Q: Which residue stands out at this site on human CHCHD7, coiled-coil-helix-coiled-coil-helix domain-containing protein 7?

A: A tyrosine in a loop between helices, where both chains of the starting antibody Fv meet the target. All structures here, and all verdicts on whether an edit helps, harms or leaves binding alone, are computed rather than measured.

Q: Here is the target sequence: MPSVTQRLRDPDINPCLSESDASTRCLDENNYDRERCSTYFLRYKNCRRFWNSIVMQRRKNGVKPFMPTAAERDEILRAVGNMPY

And the starting Fv: VH: EVQLVESGAEVKKPGSSVKVSCKASGGTFSSYAISWVRQAPGQGPEWMGMIIQIFGGAKYAQKFQGRVTITADDFAGTVYMELSSLRSEDTAMYYCARDDHSKFYYFDVWGKGTTVTVSS VL: QSVLTQPPSVSAAPGQKVTISCSGSSSNIGNNYVNWYQQLPGTAPKLLIYDNNKRPSGIPDRFSGSKSGTSATLGITGLQTGDEANYYCGTWDDSQYAGVVFGGGTKLTVL

Modelled complex:
């Protein structure tokens, strides 16, 4: 079976993969000093908040899959115009 | 007040895997990180790794790299540690521990621990 | 072998003072804050000192910590029989295998 770690690397499951990776890189580069990485943690949190709101809209409207695929998320972000996180 | 509770004791055969859970009660599960620390009989604690809950990244001690996986189920409020390819030297008390400090890693809340025994 | 070195045991009479040393390297104690944990018999560790010398709420001021160079010291004054426990230092190690490291522990006996 694929590991939990492999499922978390699936871009169709984890909408905030690049934000998570940026947070890890910041910690690796800064000796795990979490105060130096707070901006990256906030960006991840805002990413999760944004996509959760989209999931709630899609559940309400019966649009499946409730979490948009990676391709659908690219289209949504393009339509928004500004990076929302 | 937050309390951490690990799943029940396990007896395992060499070569198998164990998955231990850790659940917070009496408060929010929200913290910076949850670590797994083990302690063999008569020995000091040994850090195995952590999951940094605020973005879901995990870091593992070199000794356990490749054998340990730490994950979280945010909905269930549960953190899991899975240790594979068990050997007798893995017999120990296993603790989950919370780090909620903003700068350096220390553990302000510890679970009561759960025993994993590896024997044939 | 523990990354941090502690004496295996110390002892003193009630009312006396002891110190427990913790020796490391520049990559751990030298660069990072040191924490201390108390483990009473049959219990989980409990945070006793954090950030070298700070006490969590509920820890009496007869417990103290200090750090100099690559060594740290836990001080306990006014010893009580209830202080009989194992004591562990812990810190972050920022070498290429970065992570939390502990001492092997010091058993305190109060006689």
């Amino acid at each position: 079976m694929p590991s939990v770690t492999q499922r978390l690397r699936d871009p169709d499951i984890n909408p905030c993969l690049s934000e998570s990776d940026a947070s890890t890189r910041c910690l690796d580069e800064n000796n795990y000093d979490r105060e130096r990485c707070s901006t990256y943690f906030l960006r991840y949190k805002n990413c999760r908040r944004f996509w959760n709101s989209i999931v709630m809209q899609r559940r309400k409207n019966g649009v499946k899959p409730f979490m948009p695929t990676a391709a659908e998320r690219d289209e949504i972000l393009r339509a928004v115009g500004n990076m929302p996180y | 007040e937050v309390q951490l509770v690990e799943s029940g004791a396990e007896v395992k055969k060499p070569g198998s895997s164990v998955k231990v859970s850790c659940k917070a009660s009496g408060g929010t599960f929200s913290s910076y990180a949850i670590s797994w620390v083990r302690q063999a009989p008569g020995q000091g604690p040994e850090w195995m790794g952590m999951i940094i809950q605020i973005f879901g990244g995990a870091k593992y001690a070199q000794k356990f790299q490749g054998r340990v996986t730490i994950t979280a189920d945010d909905f269930a409020g549960t953190v899991y540690m899975e240790l594979s390819s068990l050997r007798s030297e893995d017999t120990a008390m296993y603790y989950c521990a919370r780090d909620d400090h903003s700068k350096f890693y220390y553990f302000d809340v510890w679970g009561k621990g759960t025993t994993v025994t590896v024997s044939s | 072998q523990s990354v941090l070195t502690q004496p295996p045991s110390v002892s003193a009479a009630p009312g006396q003072k002891v110190t427990i040393s913790c020796s490391g390297s520049s990559s751990n104690i030298g660069n990072n804050y040191v924490n201390w944990y108390q483990q009473l018999p049959g219990t989980a560790p409990k945070l006793l000192i954090y950030d070298n010398n700070k006490r969590p709420s509920g820890i009496p001021d007869r417990f103290s910590g200090s750090k100099s160079g690559t060594s740290a010291t836990l001080g306990i004054t006014g010893l009580q029989t209830g202080d009989e426990a194992n004591y562990y230092c812990g810190t972050w190690d920022d070498s290429q295998y970065a992570g939390v490291v502990f001492g092997g522990g010091t058993k305190l006996t109060v006689l």

How are the residues named?

A: HC and LC mark the antibody's heavy and light chains, each numbered sequentially. Every mutant is built on, and compared with, the best design so far, called the parent.

Q: What does HC His101Met do in CDR-H3?

A: Predicted affinity falls, and the parent stays. The histidine only grazes target Arg34, yet with methionine the model cannot place the antibody reliably, so there are no new contacts to explain the loss.

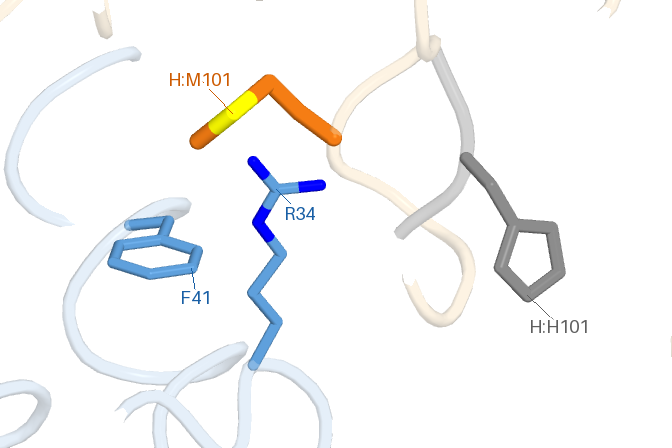
HC His101Met near target Arg34 and Phe41, with the old binder overlaid on the new pose, the old side chain gray, the new one orange and target residues blue. The close-ups each come from a single predicted structure, whose polar contacts are dashed; a bond that most other predictions lack is treated as absent in the text.

Q: And HC His101Phe?

A: It is about level with the parent by the score and is not kept. Phenylalanine lies against target Arg34 and Phe41 and makes a backbone hydrogen bond to Arg34. Losses elsewhere may offset this: HC Asp99 gives up its salt bridge to Arg34, and HC Phe55 leaves target Ser20.

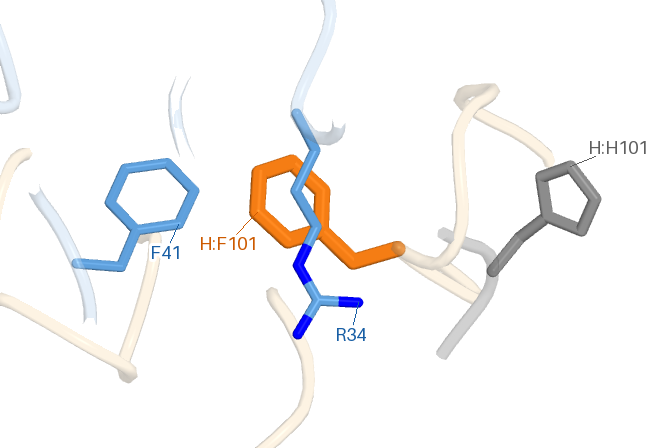
HC His101Phe beside target Arg34 and Phe41.

Q: What about HC His101Trp?

A: This edit is predicted to boost binding, and the mutant becomes the parent. Tryptophan also makes the backbone bond to target Arg34, but reaches across target Phe41, Tyr44 and Lys45. Its double ring plausibly covers this helical patch better than the smaller side chains can.

The pose shifts too. HC Ser102 gains contacts with target Phe41 and Lys45, and HC Ile54 moves from target Phe41 to Tyr44, while HC Ile52 loses target Tyr32 and HC Phe55 loses target Thr24.

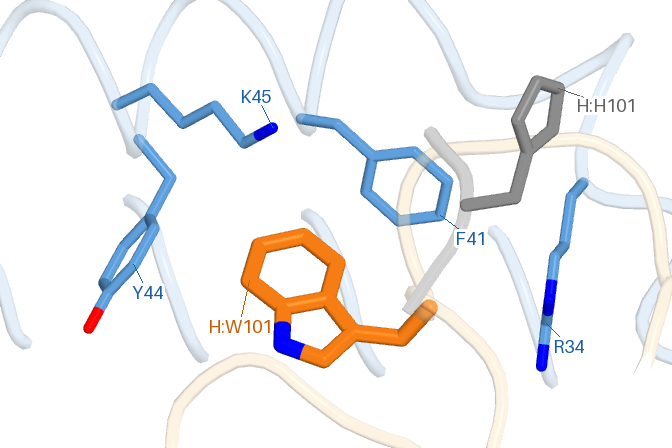
HC His101Trp with target Arg34, Phe41, Tyr44 and Lys45, the old binder overlaid on the new pose.

Q: How does HC Met50Asn fare in CDR-H2?

A: The mutant is far less likely to bind, by the model, and is dropped. Methionine rests against Tyr32, the target's loop tyrosine, whereas asparagine yields no dependable pose. A short polar side chain probably cannot supply the hydrophobic surface that suits this ring.

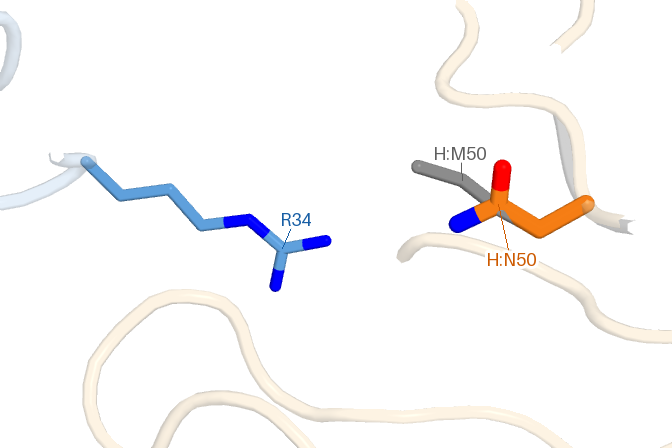
HC Met50Asn with target Arg34, the old binder overlaid on the new pose.

Q: What happens with HC Lys103Asp in CDR-H3?

A: Predicted affinity falls sharply, so lysine stays. In the parent it makes a backbone hydrogen bond to target Arg34, and the mutant's placement is uncertain. A backbone bond alone does not explain why the side chain matters, though the new negative charge may be repelled by target Asp33 and Glu35.

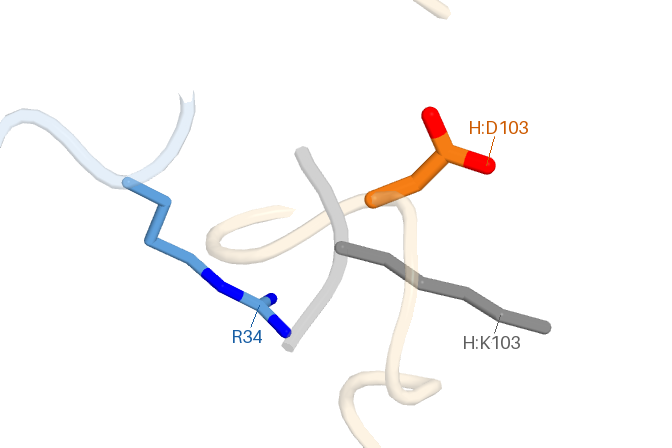
HC Lys103Asp beside target Arg34.

Q: And HC Tyr105Glu, in the same loop?

A: It is expected to reduce affinity greatly and is set aside. Tyrosine hydrogen-bonds to the backbone of target Tyr32, and both leans on and hydrogen-bonds to target Arg34. Glutamate gives no trustworthy complex. An acid might seem a natural partner for arginine, but it removes the ring and adds charge near the target's own acids, either of which could hurt.

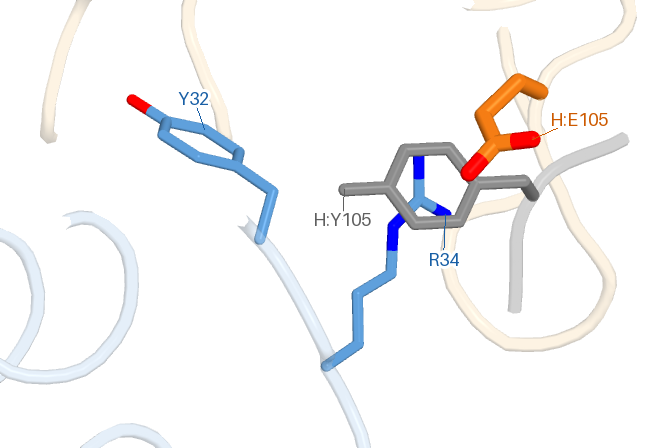
HC Tyr105Glu with target Tyr32 and Arg34.

Q: What does LC Asp94Lys do in CDR-L3?

A: Predicted affinity rises, and the edit is carried forward. In the parent, the aspartate sits close to the likewise negative target Asp33. Lysine lies against Asp33 and forms salt bridges with it and target Glu35, apparently turning repulsion into attraction.

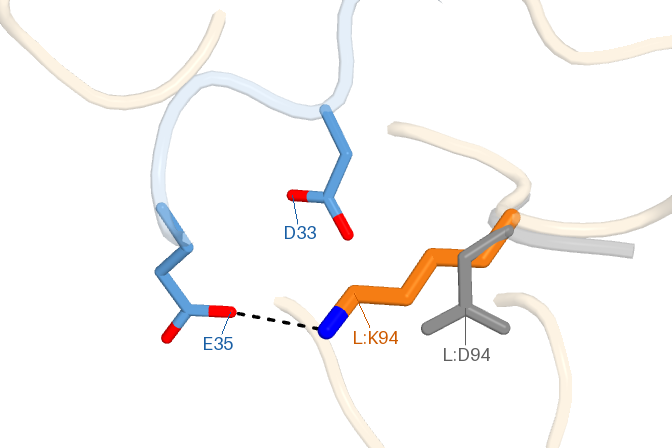
LC Asp94Lys with target Asp33 and Glu35.

Q: What about HC Met50Leu together with LC Gln96Leu?

A: Predicted affinity holds about steady, and neither is kept. Leucine at HC 50 preserves the contact with target Tyr32, consistent with a need for a hydrophobic residue. LC 96 keeps its backbone hydrogen bond to target Asn31. Elsewhere the changes may cancel: new contacts form with target Thr5, Leu8 and Tyr32, while HC Asp99 and Asp100 lose their bonds to target Arg34.

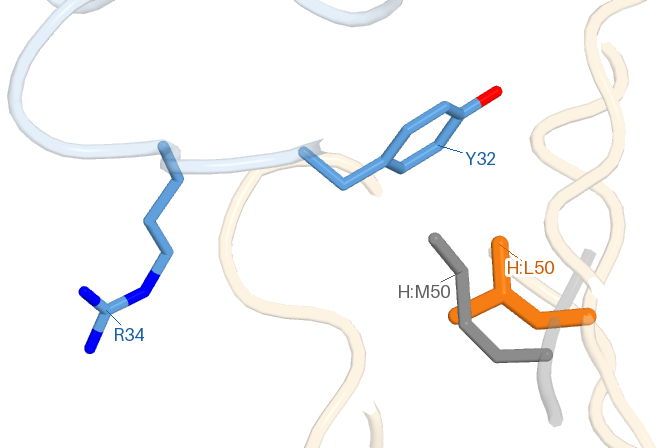
HC Met50Leu with target Tyr32 and Arg34.

Q: How about HC Gly57Val, in CDR-H2, with HC Tyr105His?

A: The mutant is about as likely to bind, by the model, so the parent stands. Glycine only brushes target Tyr32, while valine meets target Thr24 in a shifted pose. Histidine keeps the bond to the Tyr32 backbone and rests against that residue, though it lacks tyrosine's contacts with target Arg34. Another ring thus seems tolerable at HC 105, but the two edits could mask each other.

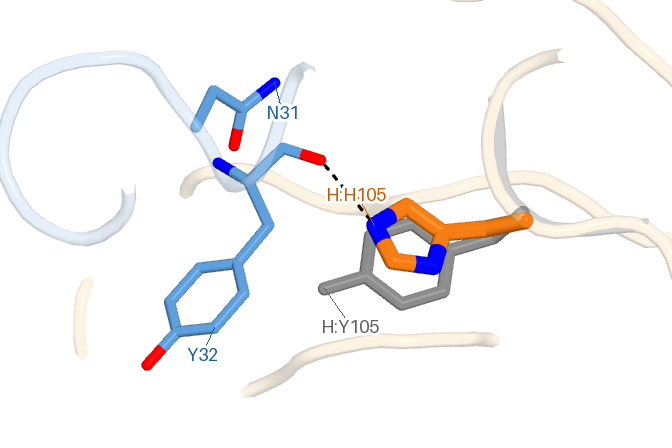
HC Tyr105His with target Asn31 and Tyr32, the old binder overlaid on the new pose.

Q: And HC Ile54Trp with HC Gly57Gln?

A: The pair is expected to leave affinity much the same and is not adopted. Tryptophan retains isoleucine's contact with target Tyr44 and adds target Arg48. Glutamine touches target Thr24 and Tyr32 and hydrogen-bonds to target Asp28 and Tyr32. However, HC Phe55 trades target Leu27 and Phe41 for Thr24, and HC Lys59 loses a bond to target Asn31, which may offset the additions.

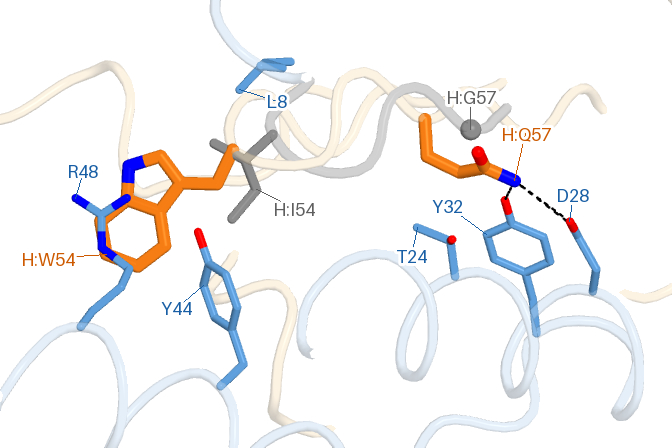
HC Ile54Trp and HC Gly57Gln with target Thr24, Asp28, Tyr32, Tyr44 and Arg48.

Q: What comes of HC Gln53Pro with HC Gly57Lys?

A: This mutant is superior by the score, and both edits pass into the parent. Proline, like the glutamine before it, scarcely reaches target Leu8. Lysine stretches along target Thr24 and Tyr32 and forms a salt bridge with target Asp28. HC Phe55 again trades target Leu27 and Phe41 for Thr24. The salt bridge is a tempting explanation, but proline could also stiffen CDR-H2, and this mutant cannot separate the two.

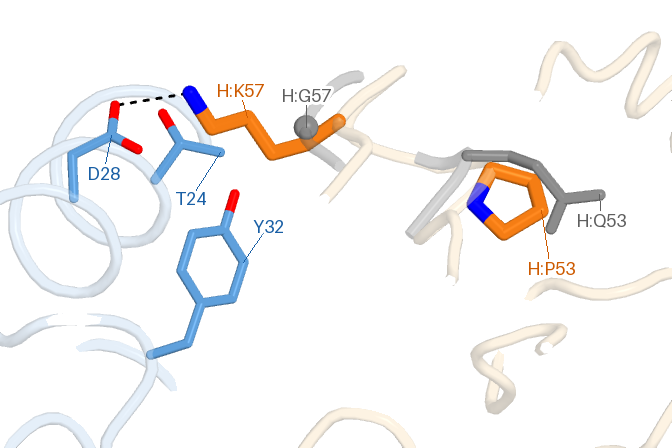
HC Gly57Lys and HC Gln53Pro with target Thr24, Asp28 and Tyr32.

Q: What about HC Lys57His with LC Ala98His?

A: Together they are predicted to diminish binding and are dropped. Histidine at HC 57 still lies against target Thr24 and Tyr32, but hydrogen bonds to target Asp28 and Tyr32 replace the salt bridge. In CDR-L3, LC 98 goes from grazing target Asn31 to having no consistent contact, and LC Ser95 loses its backbone bond to Asn31. Either edit could be responsible.

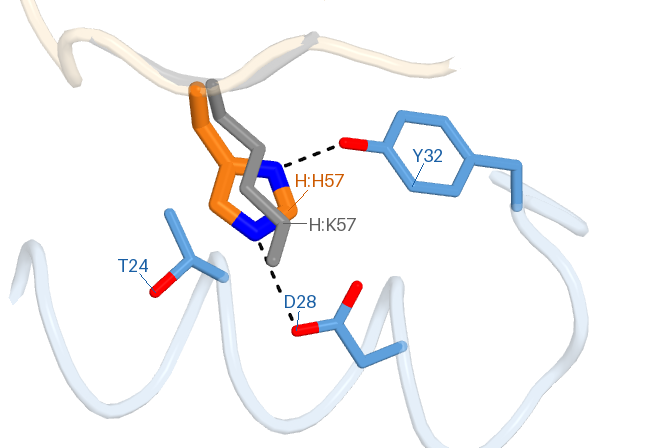
HC Lys57His with target Thr24, Asp28 and Tyr32.

Q: And HC Lys57Tyr alone?

A: It is slightly inferior by the score, so lysine remains. Tyrosine spreads over target Thr24, Leu27, Asp28 and Tyr32, with a hydrogen bond to Asp28 in place of the salt bridge, and HC Met50 loses touch with Tyr32. The broader packing seems to make up for most of what is lost.

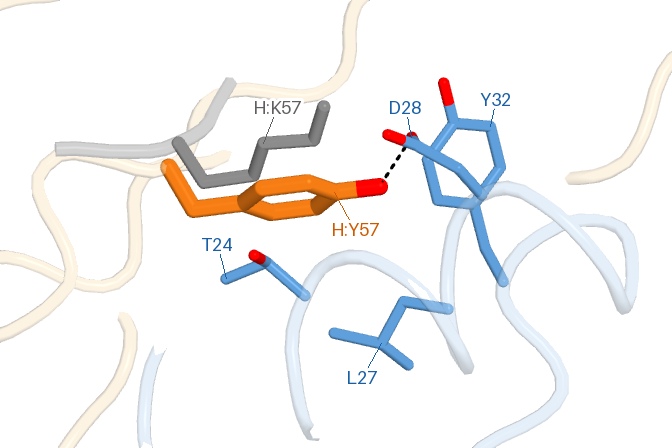
HC Lys57Tyr with target Thr24, Leu27, Asp28 and Tyr32.

Q: What does HC Lys59Leu do in CDR-H2?

A: Predicted affinity hardly moves, and the parent is retained. Both side chains rest on target Tyr32, and LC Ala98 picks up a contact with target Asn31. Lysine probably contributes here through its hydrocarbon stem more than its charge.

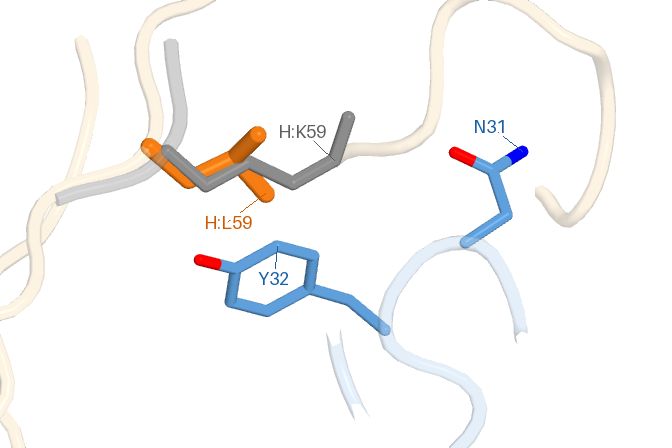
HC Lys59Leu with target Asn31 and Tyr32.

Q: Which design comes out best overall?

A: The one carrying HC Gln53Pro, HC Gly57Lys, HC His101Trp and LC Asp94Lys. By the model, it is far more likely to bind than the starting Fv, and its interface is predicted with confidence.

Its sequence is: VH: EVQLVESGAEVKKPGSSVKVSCKASGGTFSSYAISWVRQAPGQGPEWMGMIIPIFGKAKYAQKFQGRVTITADDFAGTVYMELSSLRSEDTAMYYCARDDWSKFYYFDVWGKGTTVTVSS VL: QSVLTQPPSVSAAPGQKVTISCSGSSSNIGNNYVNWYQQLPGTAPKLLIYDNNKRPSGIPDRFSGSKSGTSATLGITGLQTGDEANYYCGTWDKSQYAGVVFGGGTKLTVL

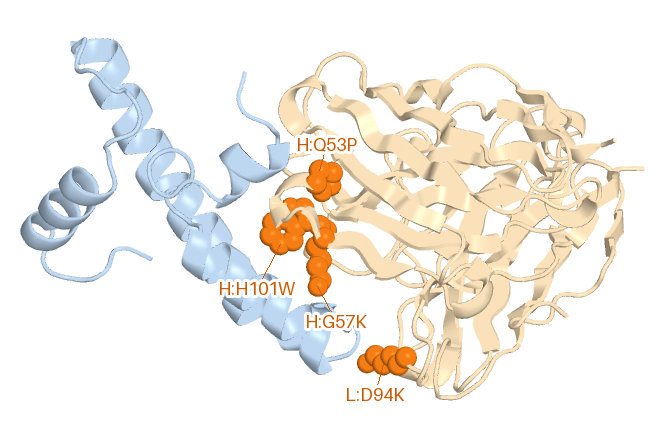
The whole final complex, with the target pale blue, the binder pale orange and side chains that differ from the start as orange spheres.

Q: So what does this target want from a binder?

A: The predictions favor a large aromatic at HC 101, spanning target Phe41, Tyr44 and Lys45, with HC Ile54 and Phe55 also against Tyr44. They favor lysine at LC 94, facing target Asp33, and more tentatively at HC 57, facing target Asp28. Around target Tyr32 they favor hydrocarbon surface: methionine or leucine at HC 50, and lysine or leucine at HC 59, alongside LC Trp92. CDR-H3 holds target Arg34 through backbone bonds, the HC Asp99 salt bridge and HC Tyr105, where a ring that can hydrogen-bond seems preferred.

They disfavor acids at HC 103, HC 105 and LC 94, asparagine at HC 50 and methionine at HC 101. Added contacts alone often leave predicted affinity unchanged when others are lost, so each edit is best judged across the whole interface.